Mutating a minibinder against a SPOR domain-containing protein

The binder covered a patch of beta strands, flanking loops and a short helix on its target, a SPOR domain-containing protein from Propionibacteriales. This surface mixed aromatic and aliphatic side chains with hydroxyl groups and a few charges. All structures and effects on binding described here were computed, not measured.

Target sequence: MYDGAVILESLRVGTELGEIPLVVRKLSRYAMSTASADQPKVWSVLEFGVDDSRAEDLAKTLSEALDAPGWYADFHNDDEIFVVFPGRVFRYARGDSGARAEAQEFGRTLKIPEPQLDWTF

Starting sequence of the 64-residue minibinder: PEDIQEQILEQKLKKLDELLKRGSSLQFLPAYYRDILAEIEQSPVSDETKKQLREMLEEVKREI

Structure prediction before any mutation:
Amino acid sequence: MYDGAVILESLRVGTELGEIPLVVRKLSRYAMSTASADQPKVWSVLEFGVDDSRAEDLAKTLSEALDAPGWYADFHNDDEIFVVFPGRVFRYARGDSGARAEAQEFGRTLKIPEPQLDWTF
Amino acid sequence: PEDIQEQILEQKLKKLDELLKRGSSLQFLPAYYRDILAEIEQSPVSDETKKQLREMLEEVKREI
Repeated sequence: MYDGAVILESLRVGTELGEIPLVVRKLSRYAMSTASADQPKVWSVLEFGVDDSRAEDLAKTLSEALDAPGWYADFHNDDEIFVVFPGRVFRYARGDSGARAEAQEFGRTLKIPEPQLDWTF
Repeated sequence: PEDIQEQILEQKLKKLDELLKRGSSLQFLPAYYRDILAEIEQSPVSDETKKQLREMLEEVKREI
């Protein structure tokens, strides 16, 4: 099973994600002072699980549903991670710092605020 | 006042630590880290308390 999160406000209005089953693990809401002027000041974060057999379909669905510019989504298992931008899917082995840097650089081309690309955790 | 604000910030640090251990959103986690840092800097607590909170925040970040 892949586990990840999506910020609900990152999805275009009218998006429906009903065909691919998601296990809801946690839904939470946060006030975000670092949000850009074009991003909402409250983010609703859905932490979810998705079956291995549906992960590629979910990545494609999210790549088509993400509101552009400024948003991305991600999910992972023990071995690999999907990082999904509007119109682009990155899938790479966990721990691959070169692939991470490529995804981060792509995010910079999409006007994603730099603080939101500062993942070195 | 200051003691309560410090407790609120410490609870946010604990929340960030929990989120990091779960591997939550790659976009959300760095943004939340920056929000906590900004809140520490704008907080009415003493400069010494701010230094302590910044150190705790960096320690949480390094544990990942």

At the start, the binder's second helix made most of the contacts. Its Q27 sat among target I7, W43, W71, Y72 and Q116, while its D35 hydrogen-bonded to target S33 and T34.

The mutations E6K, F28L and P30V made the predicted hold on the target much tighter than that of the starting design. In helix 2, L28 kept the phenylalanine's contacts with target Y30, M32 and V45 but gave up W43. V30 lay against target Q116, D118 and W119, whereas proline had touched P115 and Q116. Position 6 stayed off the interface, and binder K61 gained a hydrogen bond to the target's D118 backbone. Valine may have fitted better beside the tryptophan, though no mutation was tested alone. All three were carried forward.

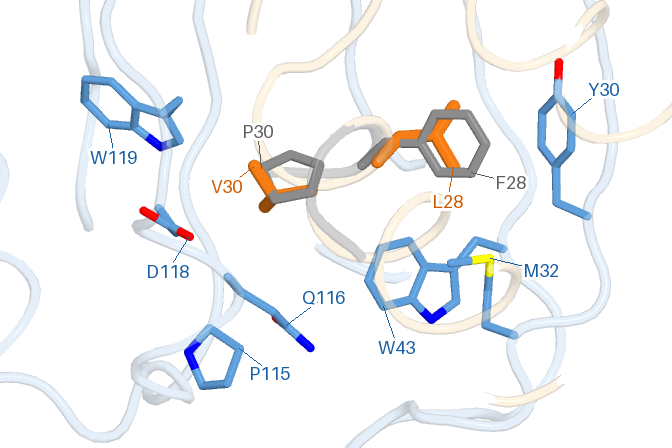
F28L and P30V (old side chains gray, new orange) with target Y30, M32, W43, Q116 and W119 (blue). Dashes in these pictures mark polar contacts in a single prediction; only those that persist from model to model count as bonds in the text.

With I4E and K15L, the binder was predicted to be comparable to the best design so far. In helix 1, L15 reached target Y30, where lysine had made no lasting contact, and position 4 remained free. The added nonpolar contact brought no evident benefit, and neither mutation was kept.

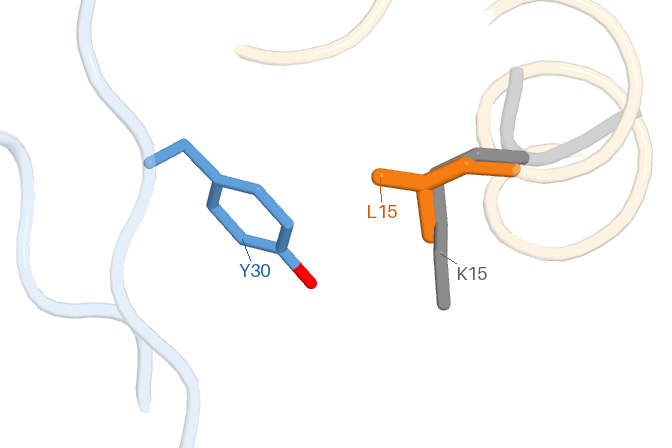
K15L with target Y30.

Applied to the best design so far, A31S and A38K were neutral for predicted binding. Serine retained alanine's packing against target W43, lost Q116 and formed a hydrogen bond from its backbone to target T34. Farther along helix 2, lysine only grazed the target loop around T34, much as alanine had. Both were set aside.

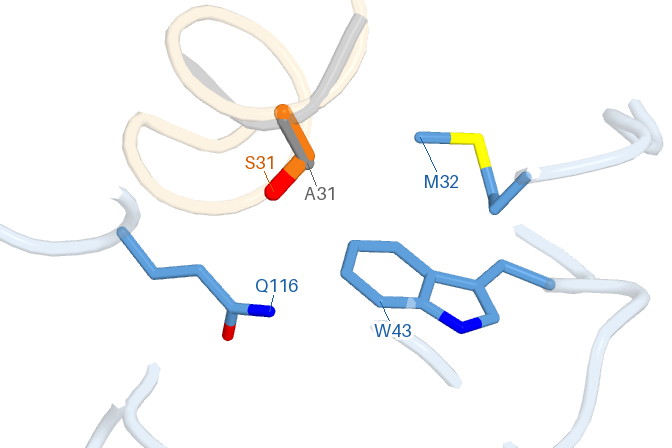
A31S with target M32, W43 and Q116.

The computed effect of K12G, A31E and D35N was negligible. E31 added hydrogen bonds to target T34, Q116 and the A35 backbone, while N35 preserved most of aspartate's bonds to target S33 and T34. That loop therefore seemed able to accept an uncharged partner. Position 12 had no steady contact either way, and the mutant was not retained.

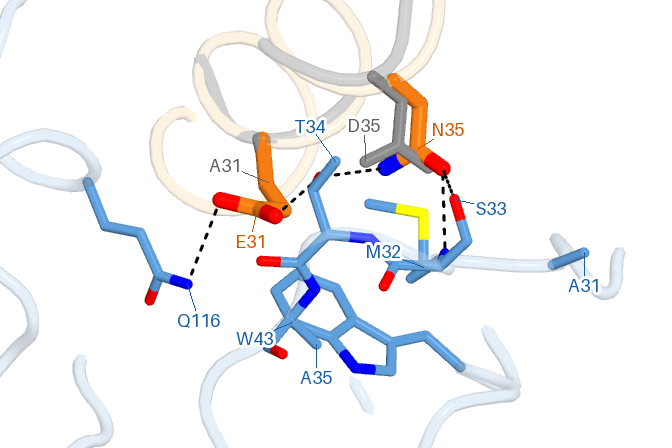
D35N and A31E with target S33, T34, A35, W43 and Q116.

S24K, S25L and D35S were predicted to reduce affinity sharply relative to the best design so far. In the loop before helix 2, S24 had hydrogen-bonded to target E47 and S25 had brushed the strands, while D35 had engaged target S33 and T34. The mutant could not be placed reliably, so its new contacts were unknown. Serine may have been too short to replace aspartate, or the larger loop residues may have fitted poorly.

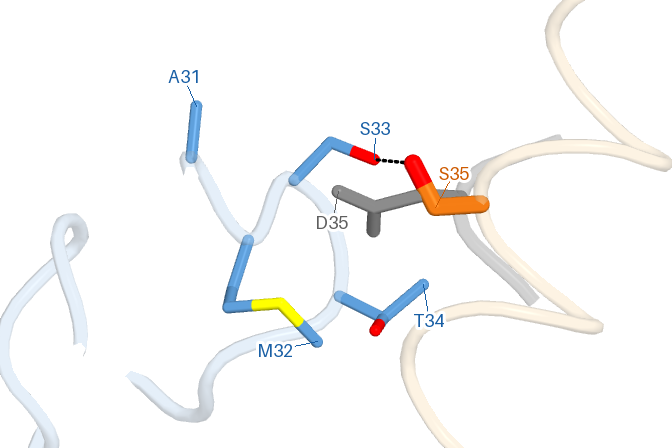
D35S with target M32, S33 and T34.

L19Q and L26M left the modelled grip far looser than in the best design so far. Q19, in helix 1, still lay against target Y30 and added a hydrogen bond to it. M26 kept leucine's contacts with target D74, W119 and F121 and also reached Y72 and I81, while binder S24 lost its bond to target E47. These contacts did not readily explain so large a loss, although leucine's shape may have mattered at either site.

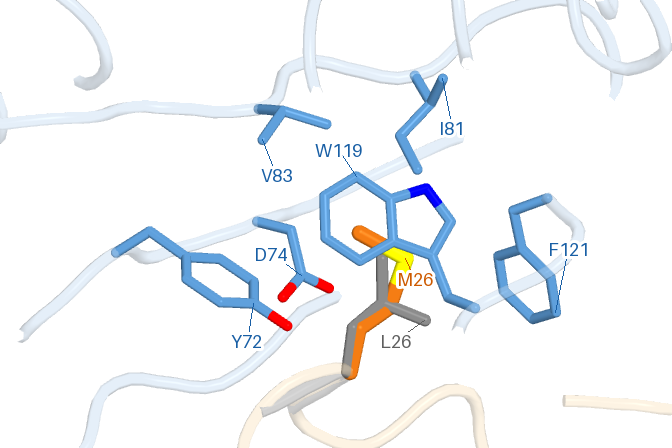
L26M with target Y72, D74, I81, W119 and F121.

The mutant carrying L20N, R22G and K61E was a much weaker predicted binder than the best design so far. It lost the packing of L20 against target F121, the salt bridge from R22 to target E47, and the salt bridge from K61, in helix 3, to target D118. Glutamate would also be a poor partner for that aspartate. Any of these changes could have contributed.

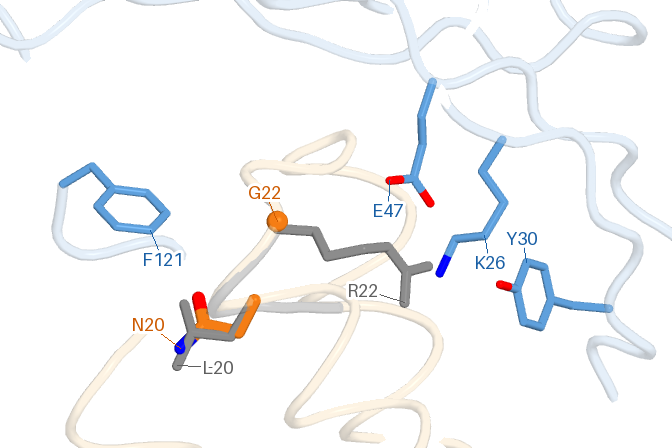
R22G and L20N with target K26, Y30, E47 and F121.

Adding Q5E, L9I and E63R to the best design so far made little difference to expected binding. Positions 5 and 9 in helix 1 had no stable target partner, and position 63 in helix 3 only skimmed target F121 with either charge. Such peripheral sites probably had little influence, and the mutations were dropped.

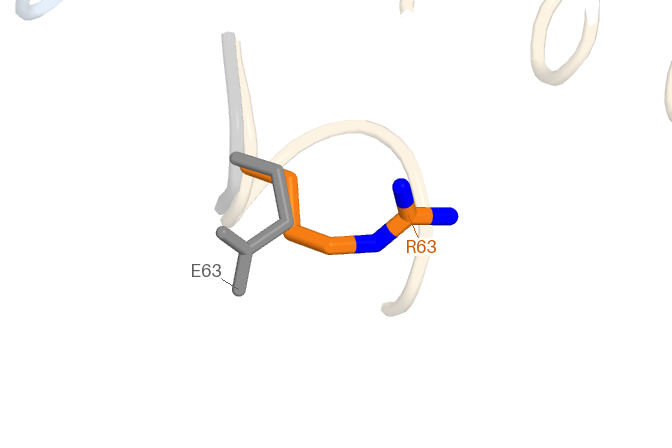
E63R, with no target residue near enough to be drawn.

For L19A, Q27T and I64P, the computed effect on binding was strongly unfavorable. Q27 had hydrogen-bonded to target Q116 and the backbone of G70 and Y72. The shorter threonine instead met target A5, V6, I7 and D74 as the binder shifted. A19 lost target Y30, and P64 lost target W119 and T120. Glutamine's reach may have helped set the pose, although proline also removed a backbone hydrogen-bond donor from the binder's end.

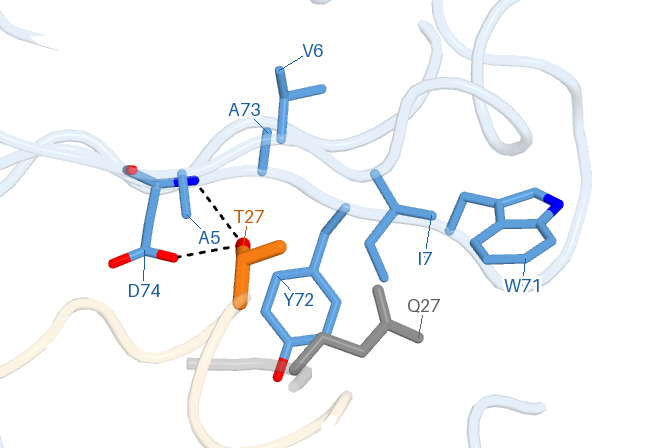
Q27T with target A5, V6, I7, W71, Y72 and D74.

A31S and E63R were predicted to preserve the affinity of the best design so far. S31 rested against target W43 without alanine's contact to Q116, and R63 hardly reached target F121, like the glutamate before it. Both sites appeared tolerant, but neither mutation was adopted.

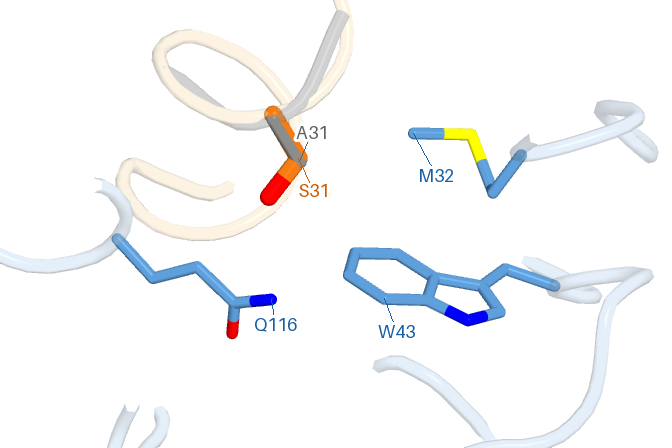
A31S beside target M32, W43 and Q116.

R22S, V30G and Y32F left the predicted hold about where it was. S22 replaced the salt bridge to target E47 with a hydrogen bond. G30 surrendered valine's packing, while F32 settled against target Y30 and M32, which tyrosine had only brushed. Gains may have offset losses, or R22 and V30 may have been less important than their contacts suggested. The best design so far stayed unchanged.

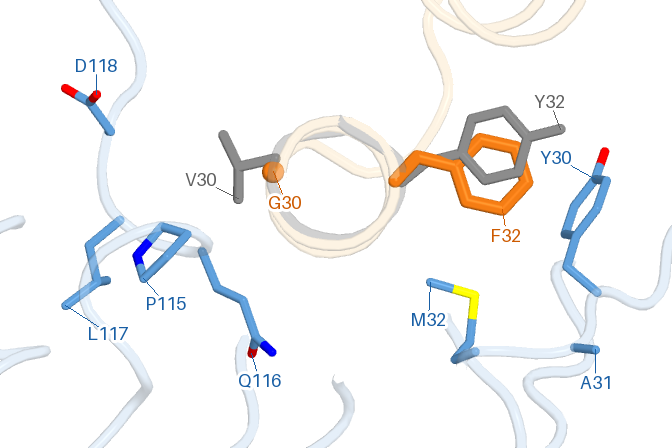
V30G and Y32F with target Y30, M32, P115, Q116 and D118.

With A31M and K61H, predicted binding was weaker than for the best design so far. M31 added packing against target T34 and A35, but binder Q27 lost its packing against target Q116. H61 hydrogen-bonded to target D118 without lysine's salt bridge. Since position 31 had accepted serine and glutamate, the missing positive charge was a plausible cause, though methionine could not be excluded.

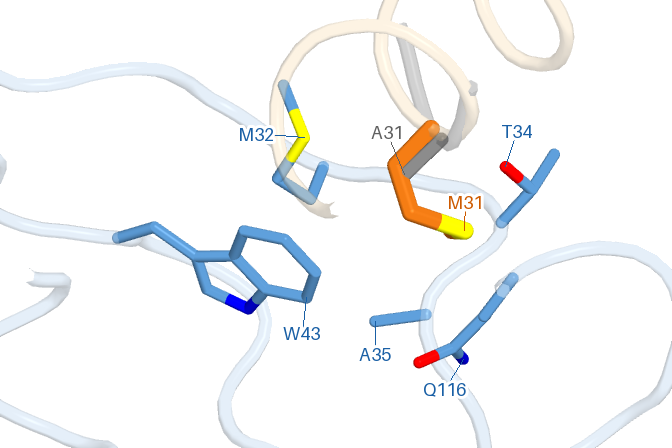
A31M with target T34, A35, W43 and Q116.

Introduced into the best design so far, L20F and D35N disfavored binding in the prediction. F20 touched target F121 as leucine had, and N35 maintained the hydrogen bonds to target S33 and T34, but binder I64 lost target W119. D35N had already appeared in a neutral mutant, which pointed tentatively to the bulkier ring at position 20.

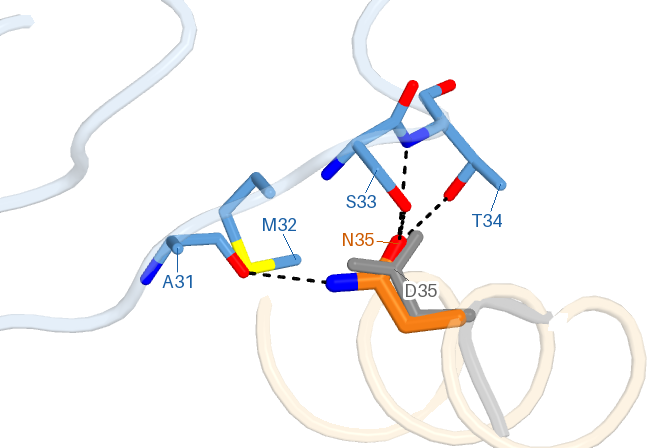
D35N with target A31, M32, S33 and T34.

The modelled effect of R34Y and D35N on binding was highly unfavorable. Y34, in helix 2, kept arginine's contacts with target T34 and P115, but the binder moved. N35 left target S33 and T34 for Y30 and the A31 backbone, and binder L19 lost target Y30. Asparagine had stayed on that loop in earlier mutants, so tyrosine, alone or in this pairing, probably drove the shift.

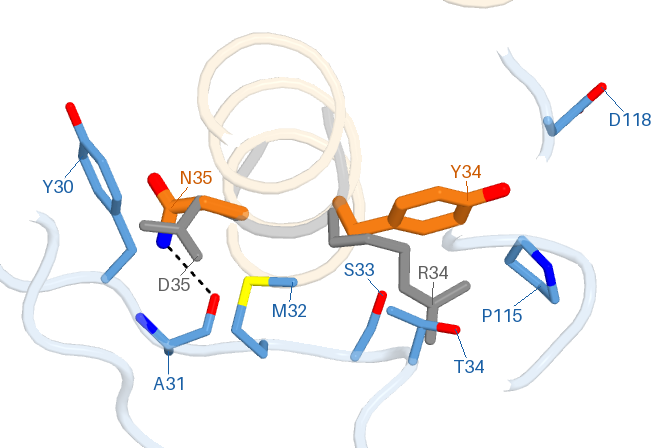
D35N and R34Y with target Y30, A31, S33, T34 and P115, the old binder laid onto the new pose.

L19H, L26Y and L28I were predicted to lower affinity greatly compared with the best design so far. The three leucines had together covered target Y30, M32, V45, D74, W119 and F121. No dependable pose emerged for the mutant, so a poor fit of the rings or the beta-branched isoleucine remained a conjecture.

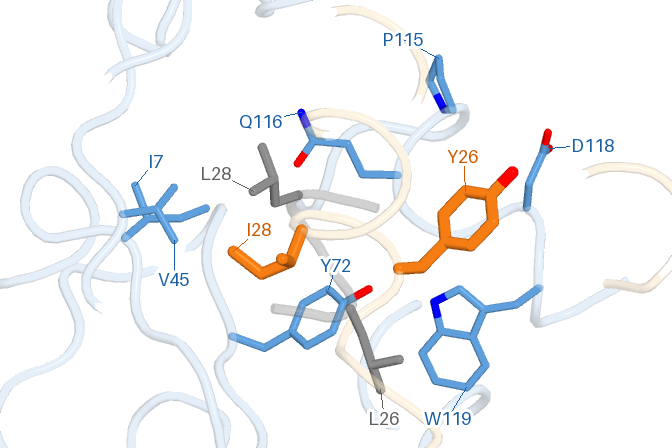
L26Y and L28I with target I7, V45, Y72 and W119.

L29M and A38K, both in helix 2, tightened the predicted hold relative to the best design so far. K38 packed against target T34, which alanine had scarcely reached, while position 29 had no steady target contact before or after. Binder Y32 gained target M32, as it also had in neutral mutants. Because A38K had brought no gain alongside A31S, methionine may have helped indirectly, but the contacts did not show how. Both mutations were carried forward.

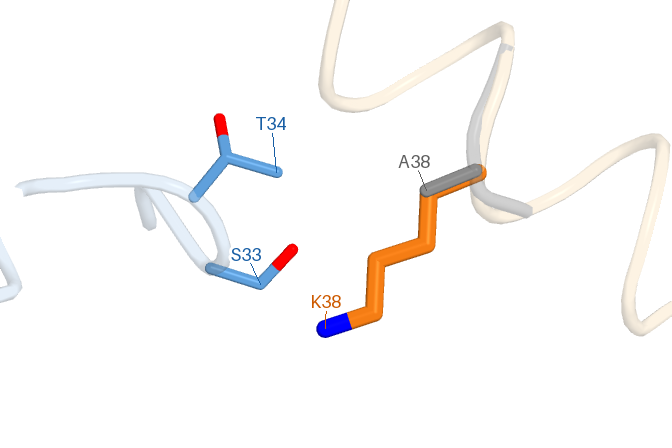
A38K with target S33 and T34.

The binder bearing L19F, L20F and L26M was expected to bind far more weakly than the best design so far. The phenylalanines still met target Y30 and F121, and M26 added target Y72 to leucine's contacts. However, binder S24 lost target E47 and binder Y32 lost target Y30. The new shapes may have disturbed the fit of their neighbors.

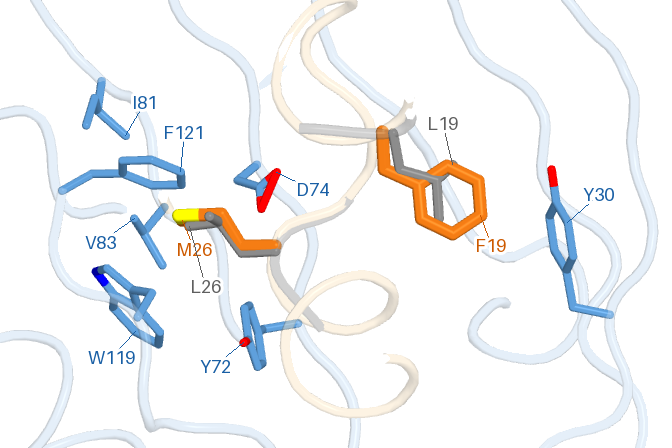
L26M and L19F with target Y30, Y72, D74, W119 and F121.

The best design overall carried E6K, F28L, L29M, P30V and A38K, and its predicted binding was far better than at the start, with a confidently modelled interface.

Final sequence: PEDIQKQILEQKLKKLDELLKRGSSLQLMVAYYRDILKEIEQSPVSDETKKQLREMLEEVKREI

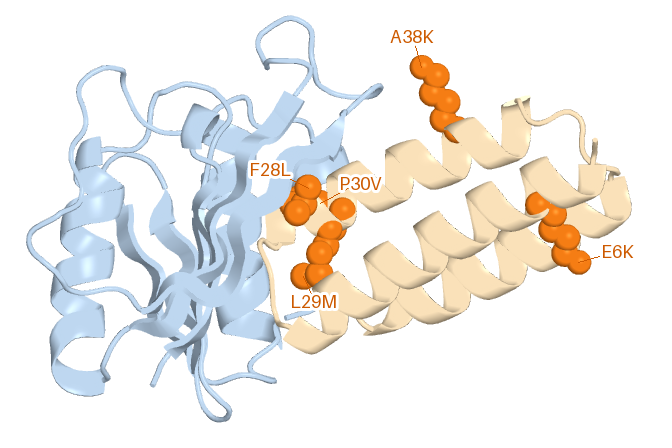
The final complex, with the target pale blue, the binder pale orange and side chains that differ from the start as orange spheres.

The predictions favored a binder whose second helix carried the interface: leucine at 26 against target W119 and F121, glutamine at 27 reaching the backbone of target G70 and Y72, leucine at 28 against target Y30, M32 and V45, and aspartate at 35, or in one setting asparagine, bonding to target S33 and T34. Around these, they favored leucines at 19 and 20 beside the target's aromatic rings and lysine at 61 opposite target D118. Binder V30, M29 and K38 belonged to improved combinations, without separate evidence of their worth.

Binder positions 15, 31 and 63 allowed some variation. The predictions disfavored mutants that replaced the leucines at 19, 20 or 26, shortened Q27, put tyrosine at 34 or serine at 35, or removed the positive charge at 61, although each of these changes came with others. Extra contacts from larger side chains were not, by themselves, a sign of better predicted binding.